# Antibody Fv designs against a Bacteroidaceae RNA-binding protein

Target, a Bacteroidaceae RNA-binding protein: MELSVKDRLYLPTFLPARGNFKEFNLKKEILRKIAIGDEERKTINLRENAEDKRIEWDVEKEHPLEVEFSADEMAYWKI

Starting Fv, heavy (HC) and light (LC) chains each numbered sequentially: VH: EVKLLESGGGLVQPGGSLKLSCAASGFTFSNYLMNWVRQAPGKGLEWIGEIPPKGGKTNYTPSLKDKFIISRDNAKNTLYLQMIKVRSEDTALYYCVREMLLKKGGLSWGQGTLVTVSA VL: QAVVTQESALTTSPGETVTLTCRSSTGSPGPLRYLNWVQEKPDHLFTGLIGGTSNRLPGVPARFSGSLIGDKAALTITGAQTEDEAIYFCALDYNVRLVFGGGTKLTVL

This is the structural model for those sequences.
Amino acid sequence: MELSVKDRLYLPTFLPARGNFKEFNLKKEILRKIAIGDEERKTINLRENAEDKRIEWDVEKEHPLEVEFSADEMAYWKI
Amino acid sequence: EVKLLESGGGLVQPGGSLKLSCAASGFTFSNYLMNWVRQAPGKGLEWIGEIPPKGGKTNYTPSLKDKFIISRDNAKNTLYLQMIKVRSEDTALYYCVREMLLKKGGLSWGQGTLVTVSA
Amino acid sequence: QAVVTQESALTTSPGETVTLTCRSSTGSPGPLRYLNWVQEKPDHLFTGLIGGTSNRLPGVPARFSGSLIGDKAALTITGAQTEDEAIYFCALDYNVRLVFGGGTKLTVL
Repeated sequence: MELSVKDRLYLPTFLPARGNFKEFNLKKEILRKIAIGDEERKTINLRENAEDKRIEWDVEKEHPLEVEFSADEMAYWKI
Repeated sequence: EVKLLESGGGLVQPGGSLKLSCAASGFTFSNYLMNWVRQAPGKGLEWIGEIPPKGGKTNYTPSLKDKFIISRDNAKNTLYLQMIKVRSEDTALYYCVREMLLKKGGLSWGQGTLVTVSA
Repeated sequence: QAVVTQESALTTSPGETVTLTCRSSTGSPGPLRYLNWVQEKPDHLFTGLIGGTSNRLPGVPARFSGSLIGDKAALTITGAQTEDEAIYFCALDYNVRLVFGGGTKLTVL
């Protein structure tokens, strides 16, 4: 599956806040897989605009994230 | 099937206010980014702004910040655009546009509602 | 920031293949991976055609396809029909904004 930086910024807000132990572990693994690490943040210049608090980045410098989710993760996330 | 139906357009005087609505059906409204886009007569398309699925921080075209307020009522499956102190250049068709993440997934459009600002 | 450029007008004939292009000032292929195609028909009726550069939306005829060609995104109509006479916009998702091109008027004679 290919994810954009925008996808990775918004997807955490779509995951349920509550769940059982299995669901919590699935959520945690999904969040780990899509996280934007420190080196990537620097490469794309991920920043907050001081005037309006918008999240901005240099879209021309981003690369799609190729990520695989398990069948259980896909079922948990798929709406 | 996805349906978006805008309403609330009409004739308004300069300096007036107007609130547009968009009724959504055929999908789980609270799971989607929603946008407003307008087209003035003889002009191209202009993005006004977007609101996240659960509400919260709304993003606007910088020049339109403070002129428009986007909100949503997920219990009523309705997106809103509040227009403040309208001017003649705000005359346009206003469109409700659904945006999907993850599936690289295109734009679903309503049929638009006409706002005419005239003395 | 980003500027999206399209041909202003193109003419084709029924049964012919025609390709519309869309170019971003911020370069390629990066931002063009997130490009949408939209059709405007009379009277100002907008229908989404393509999302994510190449994903045909449900209900869109198979003659419409999206791709990247060199430094441009392309909408190809294979076997154009008279009802395809319309204005076609590309829309780039850049930095949580939709940036529209000026539109291409396609005439089918």

All structures and binding outcomes here are computed predictions, not measurements.

## HC L102F

HC L102, in CDR-H3, packs against target D7, L11 and W77 and hydrogen-bonds to D7 through its backbone. With phenylalanine, predicted affinity is higher, and this design becomes the reference. The ring keeps those contacts and adds target F14, probably filling the hydrophobic patch more completely.

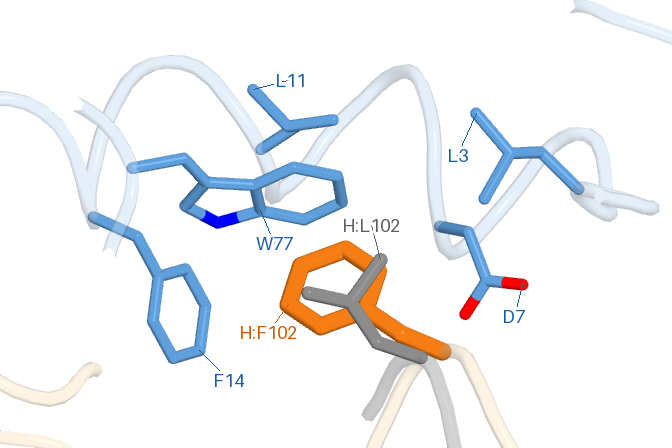
HC L102F, with the old side chain gray, the new one orange and target L3, D7, L11, F14 and W77 blue. These views use one predicted model apiece and draw its polar contacts as dashes; some don't hold up in repeat predictions, and the text doesn't count them.

## LC R33N

In CDR-L1, LC R33 hydrogen-bonds to the target's E62 backbone and rests against P64. Asparagine leaves predicted affinity about the same and is not kept. It bonds to target S4 and D7 instead, apparently an even trade.

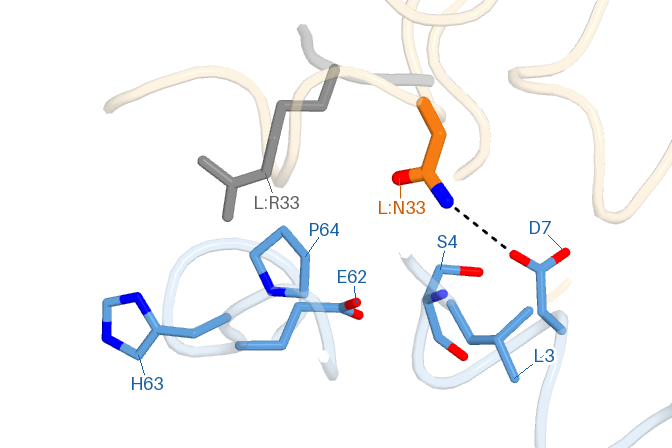
LC R33N with target S4, D7, E62 and P64.

## LC P31D

LC P31 lies against target V59 and E60. Predicted affinity is higher with aspartate, which joins the reference. It touches the same residues and puts like charge near E60, so local contacts do not explain the gain. New salt bridges elsewhere, including HC E50 to target K6, may contribute.

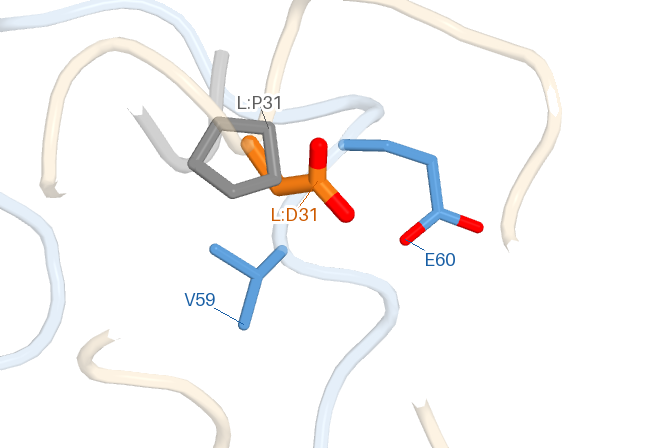
LC P31D beside target V59 and E60.

## HC L101V

HC L101, in CDR-H3, spans target K6, Y10 and F14. Valine gives much lower predicted affinity and is dropped. It only grazes target D7, and seems too short to cover this face of the helix.

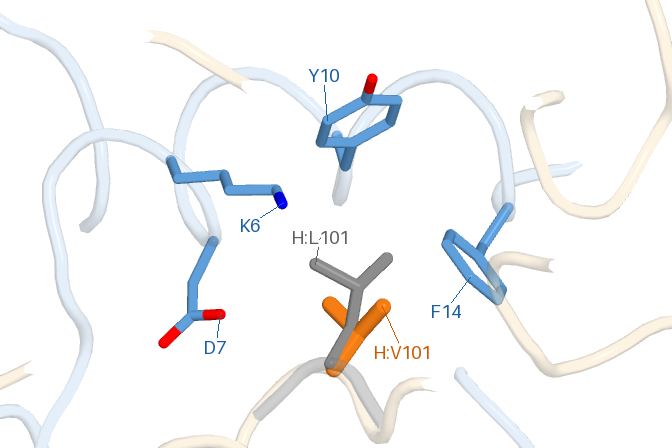
HC L101V with target K6, D7, Y10 and F14.

## HC K54N/LC N95S

HC K54, in CDR-H2, contacts target F14. LC N95, in CDR-L3, touches target E56 and W57 and bonds to the W57 backbone. The pair yields higher predicted affinity, and both carry forward. HC N54 now meets target T13, while LC S95 preserves the W57 interactions. CDR-H2 may sit better, but neither mutation is tested alone.

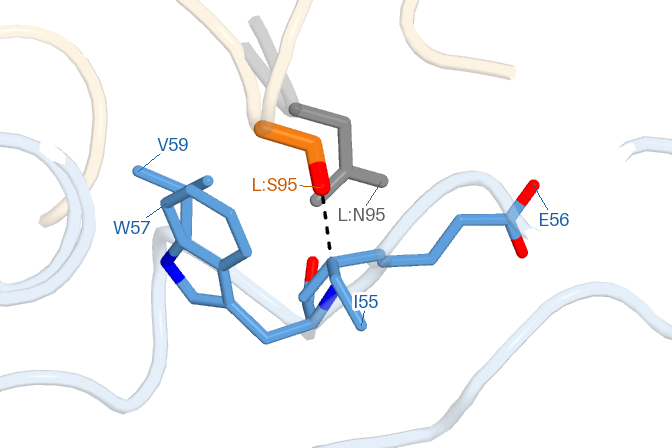
LC N95S near target E56 and W57.

## HC Y32W

HC Y32, in CDR-H1, just brushes target F14. Predicted affinity is essentially unchanged with tryptophan, so the reference stands. The larger ring makes no closer contact, suggesting a peripheral position.

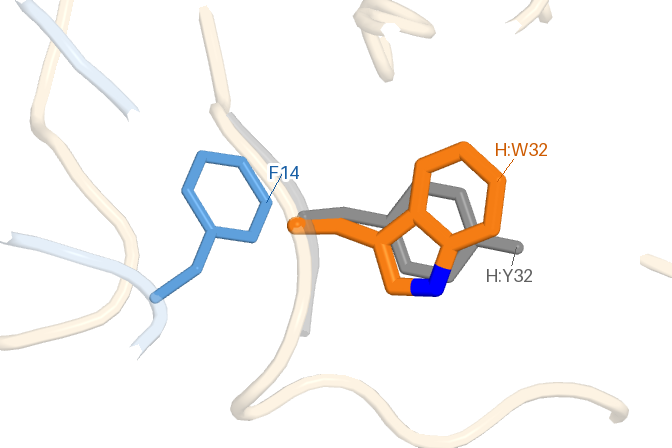
HC Y32W near target F14.

## HC P53K

HC P53 sits against target F14. Predicted affinity is far lower with lysine, and proline stays. Lysine touches target T13 and F14 and bonds to the F14 backbone, but HC P52 and N54 lose T13. Proline's rigidity may hold CDR-H2 in shape.

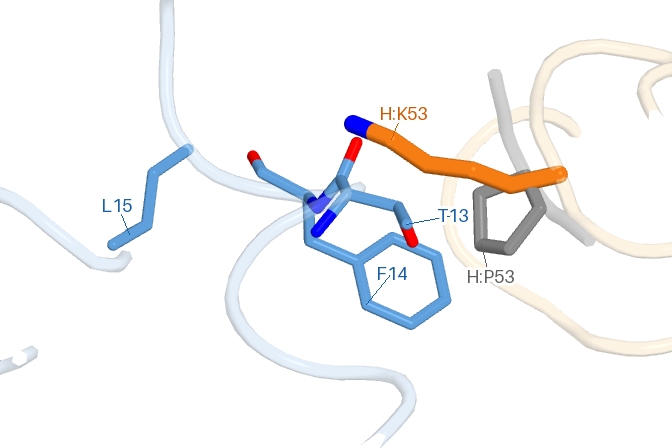
HC P53K with target T13 and F14.

## HC L33E

HC L33, in CDR-H1, contacts target Y10. Glutamate is discarded, with much lower predicted affinity. It retains Y10 and forms a salt bridge with target K6, while HC L101 loses K6. Burying another acid beside an aromatic ring probably costs more than the bridge returns.

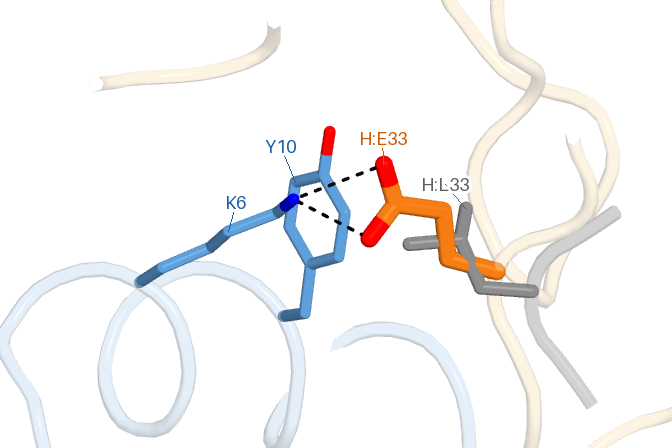
HC L33E with target K6 and Y10.

## LC Y94P

LC Y94, in CDR-L3, lies along target D58 and V59, hydrogen-bonding to the V59 backbone and to E60. Proline brings sharply lower predicted affinity and is set aside. It only skims target W57 and V59, and LC T26 and D31 lose contacts too. Its constrained backbone may distort CDR-L3 and unseat neighboring CDR-L1.

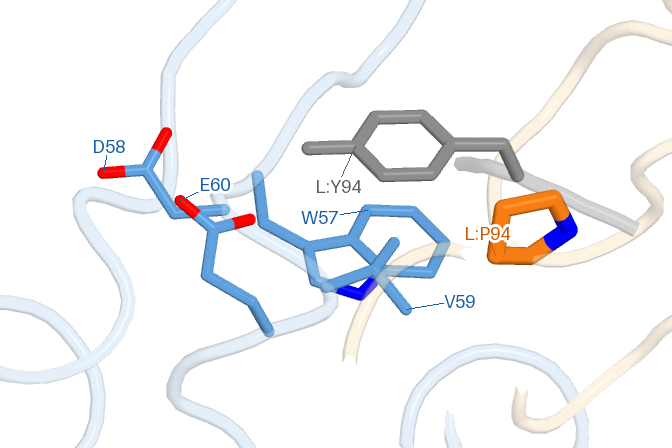
LC Y94P along target W57 to E60.

## HC G55D/LC D93N/LC V96L

HC G55 has no stable target contact, LC D93 forms a salt bridge with target K6, and LC V96 touches target Y10 and W57. Predicted affinity is higher, making this design the reference. HC D55 still makes no lasting contact, LC N93 hydrogen-bonds to K6, and LC L96 adds K6 to its packing. Fuller packing and new CDR-H2 hydrogen bonds could both help, though no single mutation can be credited.

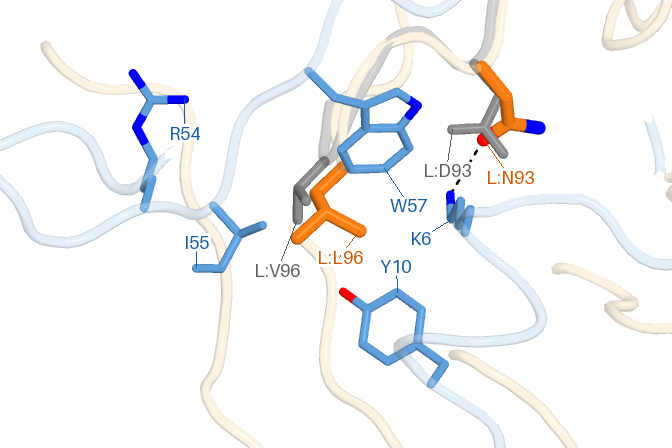
LC V96L/LC D93N with target K6, Y10 and W57.

## HC N31L/HC Y32E/HC P53V

HC N31 grazes target F14 and K78, HC Y32 grazes F14, and HC P53 presses against it. The combination has lower predicted affinity and is not retained. Both CDR-H1 replacements remain marginal, and valine still meets F14. Losing proline's rigidity is one possible cause among the three changes.

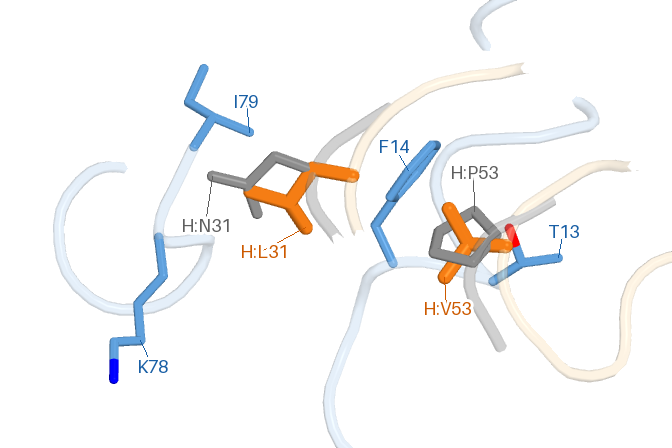
HC P53V/HC N31L with target T13, F14, K78 and I79.

## HC G56T

HC G56, in CDR-H2, makes only faint contact with target T13. Threonine makes little difference to predicted affinity, so glycine remains. The new side chain finds no steady partner, which likely explains its neutrality.

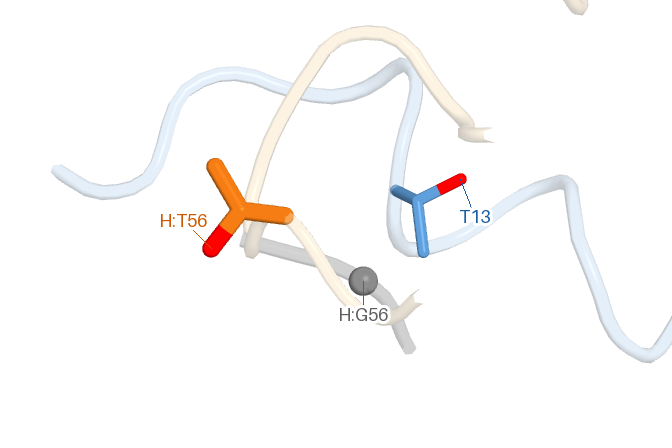
HC G56T near target T13.

## HC P52T/HC F102L/LC D31V

HC P52 contacts target Y10 and T13; HC F102 covers target L3, D7, L11, F14 and W77; LC D31 touches target V59 and E60. Together the mutations give far lower predicted affinity, and none is kept. Threonine loses T13, valine loses V59, and leucine gives up L3, F14 and W77 while gaining I79. Undoing HC L102F probably accounts for part of the drop.

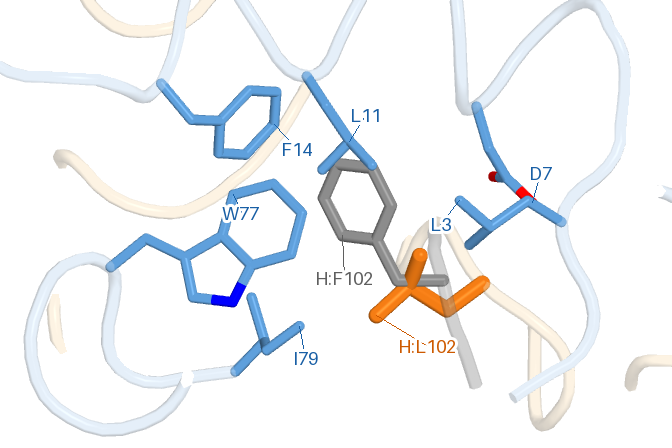
HC F102L with target L3, D7, L11, F14, W77 and I79.

## HC P53S/HC L101F/LC D31Y

HC P53 touches target F14, HC L101 spans target K6, Y10 and F14, and LC D31 meets target V59 and E60. Predicted affinity is lower, leaving the reference in place. Serine keeps F14, but tyrosine scarcely reaches E60. HC F101 now contacts target D7, Y10, L11 and F14, while HC F102 loses D7, L11 and F14. The adjacent rings may compete, although the other mutations could also matter.

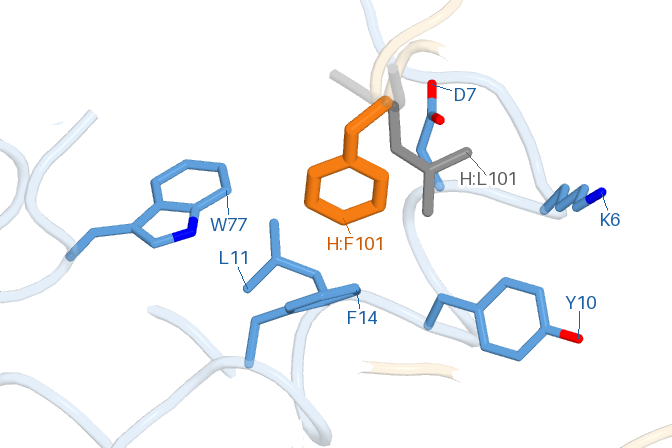
HC L101F with target K6, D7, Y10, L11 and F14.

## HC N31Y

HC N31 lies at the fringe of target F14 and K78. With tyrosine, predicted affinity holds roughly steady and the reference is unchanged. The ring settles against K78, an edge contact that seems to add little.

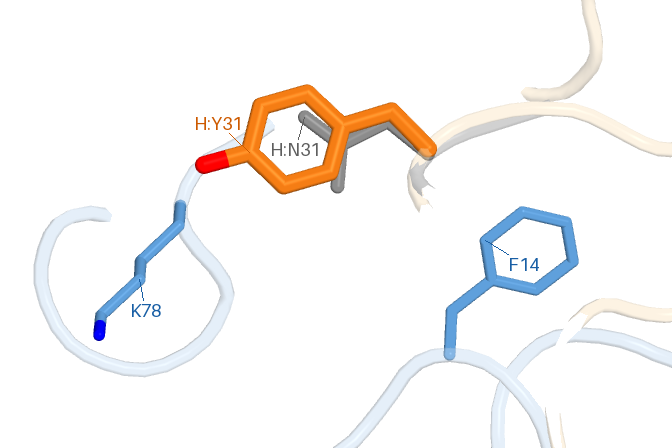
HC N31Y near target F14 and K78.

## LC Y94K/LC S95E/LC L96W

LC Y94 engages target D58 to E60, LC S95 bonds to the target's W57 backbone, and LC L96 touches target K6, Y10 and W57. Much lower predicted affinity follows, and all three mutations are dropped. Lysine forms a salt bridge with E60, glutamate contacts acidic target E56, and tryptophan reaches target L9 and I55. Crowding or charge repulsion may outweigh these additions.

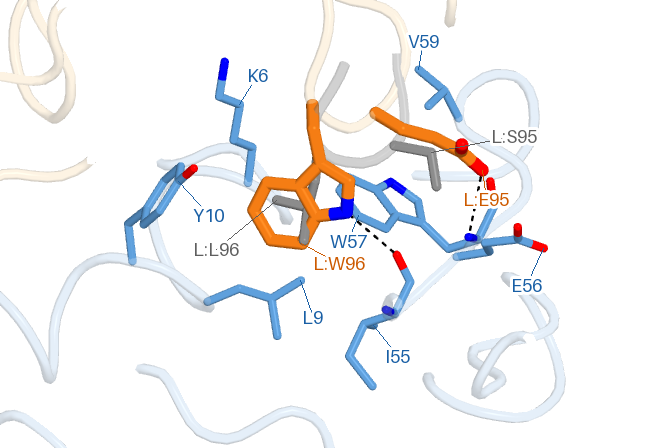
LC L96W/LC S95E with target K6, L9, Y10, I55, E56 and W57.

## LC Y94E

LC Y94 supplies hydrogen bonds to target V59 and E60, plus packing along D58 and V59. Predicted affinity is about equal with glutamate, and tyrosine stays. Only V59 packing survives, so the ring and its bonds appear dispensable, perhaps offset by new contacts elsewhere. This supports a backbone explanation for the proline result.

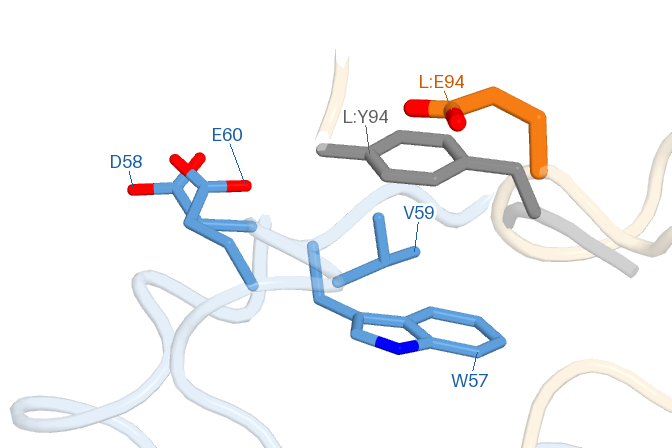
LC Y94E along target W57 to E60.

## HC N31V/LC Y94W/LC L96F

HC N31 brushes target F14 and K78, LC Y94 lies along target D58 to E60, and LC L96 contacts target K6, Y10 and W57. Predicted affinity is far lower, so the reference stands. Valine stays peripheral, tryptophan only grazes target K6 and R54, and phenylalanine exchanges K6 and W57 for target L9 and I55. CDR-L1 also loses contacts, suggesting that the added bulk shifts the pose.

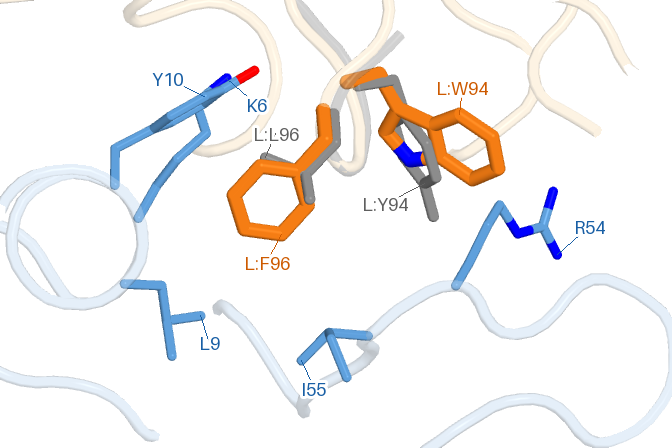
LC L96F/LC Y94W with target K6, L9, Y10, R54 and I55, the old binder overlaid on the new pose.

## What the predictions favor

The best design carries HC K54N/G55D/L102F and LC P31D/D93N/N95S/V96L. Its predicted affinity is far higher than the starting Fv's, and its interface is modeled with confidence.

Final sequence: VH: EVKLLESGGGLVQPGGSLKLSCAASGFTFSNYLMNWVRQAPGKGLEWIGEIPPNDGKTNYTPSLKDKFIISRDNAKNTLYLQMIKVRSEDTALYYCVREMLFKKGGLSWGQGTLVTVSA VL: QAVVTQESALTTSPGETVTLTCRSSTGSPGDLRYLNWVQEKPDHLFTGLIGGTSNRLPGVPARFSGSLIGDKAALTITGAQTEDEAIYFCALNYSLRLVFGGGTKLTVL

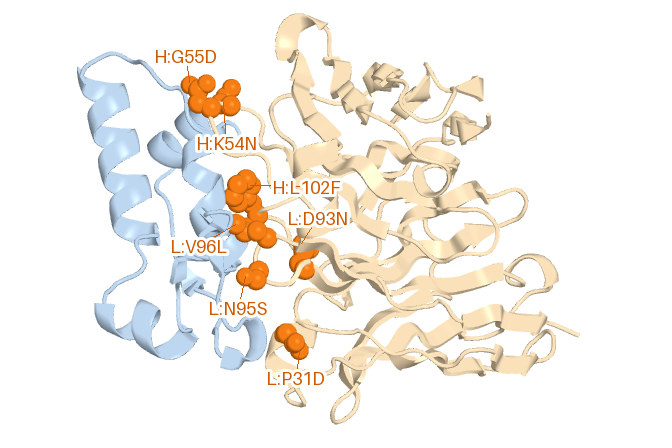
The final complex, target pale blue and binder pale orange, with mutated side chains as orange spheres.

The predictions favor hydrophobic coverage of the target surface from K6 to F14: leucine at HC 33 and HC 101, and phenylalanine at HC 102, reaching toward target W77. Target K6 is held by acidic HC E50 and E99 and polar LC N93. Prolines at HC 52 and 53 suit target Y10, T13 and F14, with the clearer evidence at HC 53.

Around target W57, the best model uses a small hydrogen-bonding residue at LC 95 and leucine at LC 96, though both arrive alongside other mutations. LC 31 favors aspartate over proline despite nearby target E60. Single substitutions at HC 31, 32 and 56 and LC 33 change little.

The models argue against shortening HC 101, adding an acid at HC 33, or placing lysine at HC 53 or proline at LC 94. Aromatics at HC 101 or LC 96 are suspect, but appear only in combinations. An extra salt bridge or hydrogen bond is not expected to help if it disturbs the surrounding packing.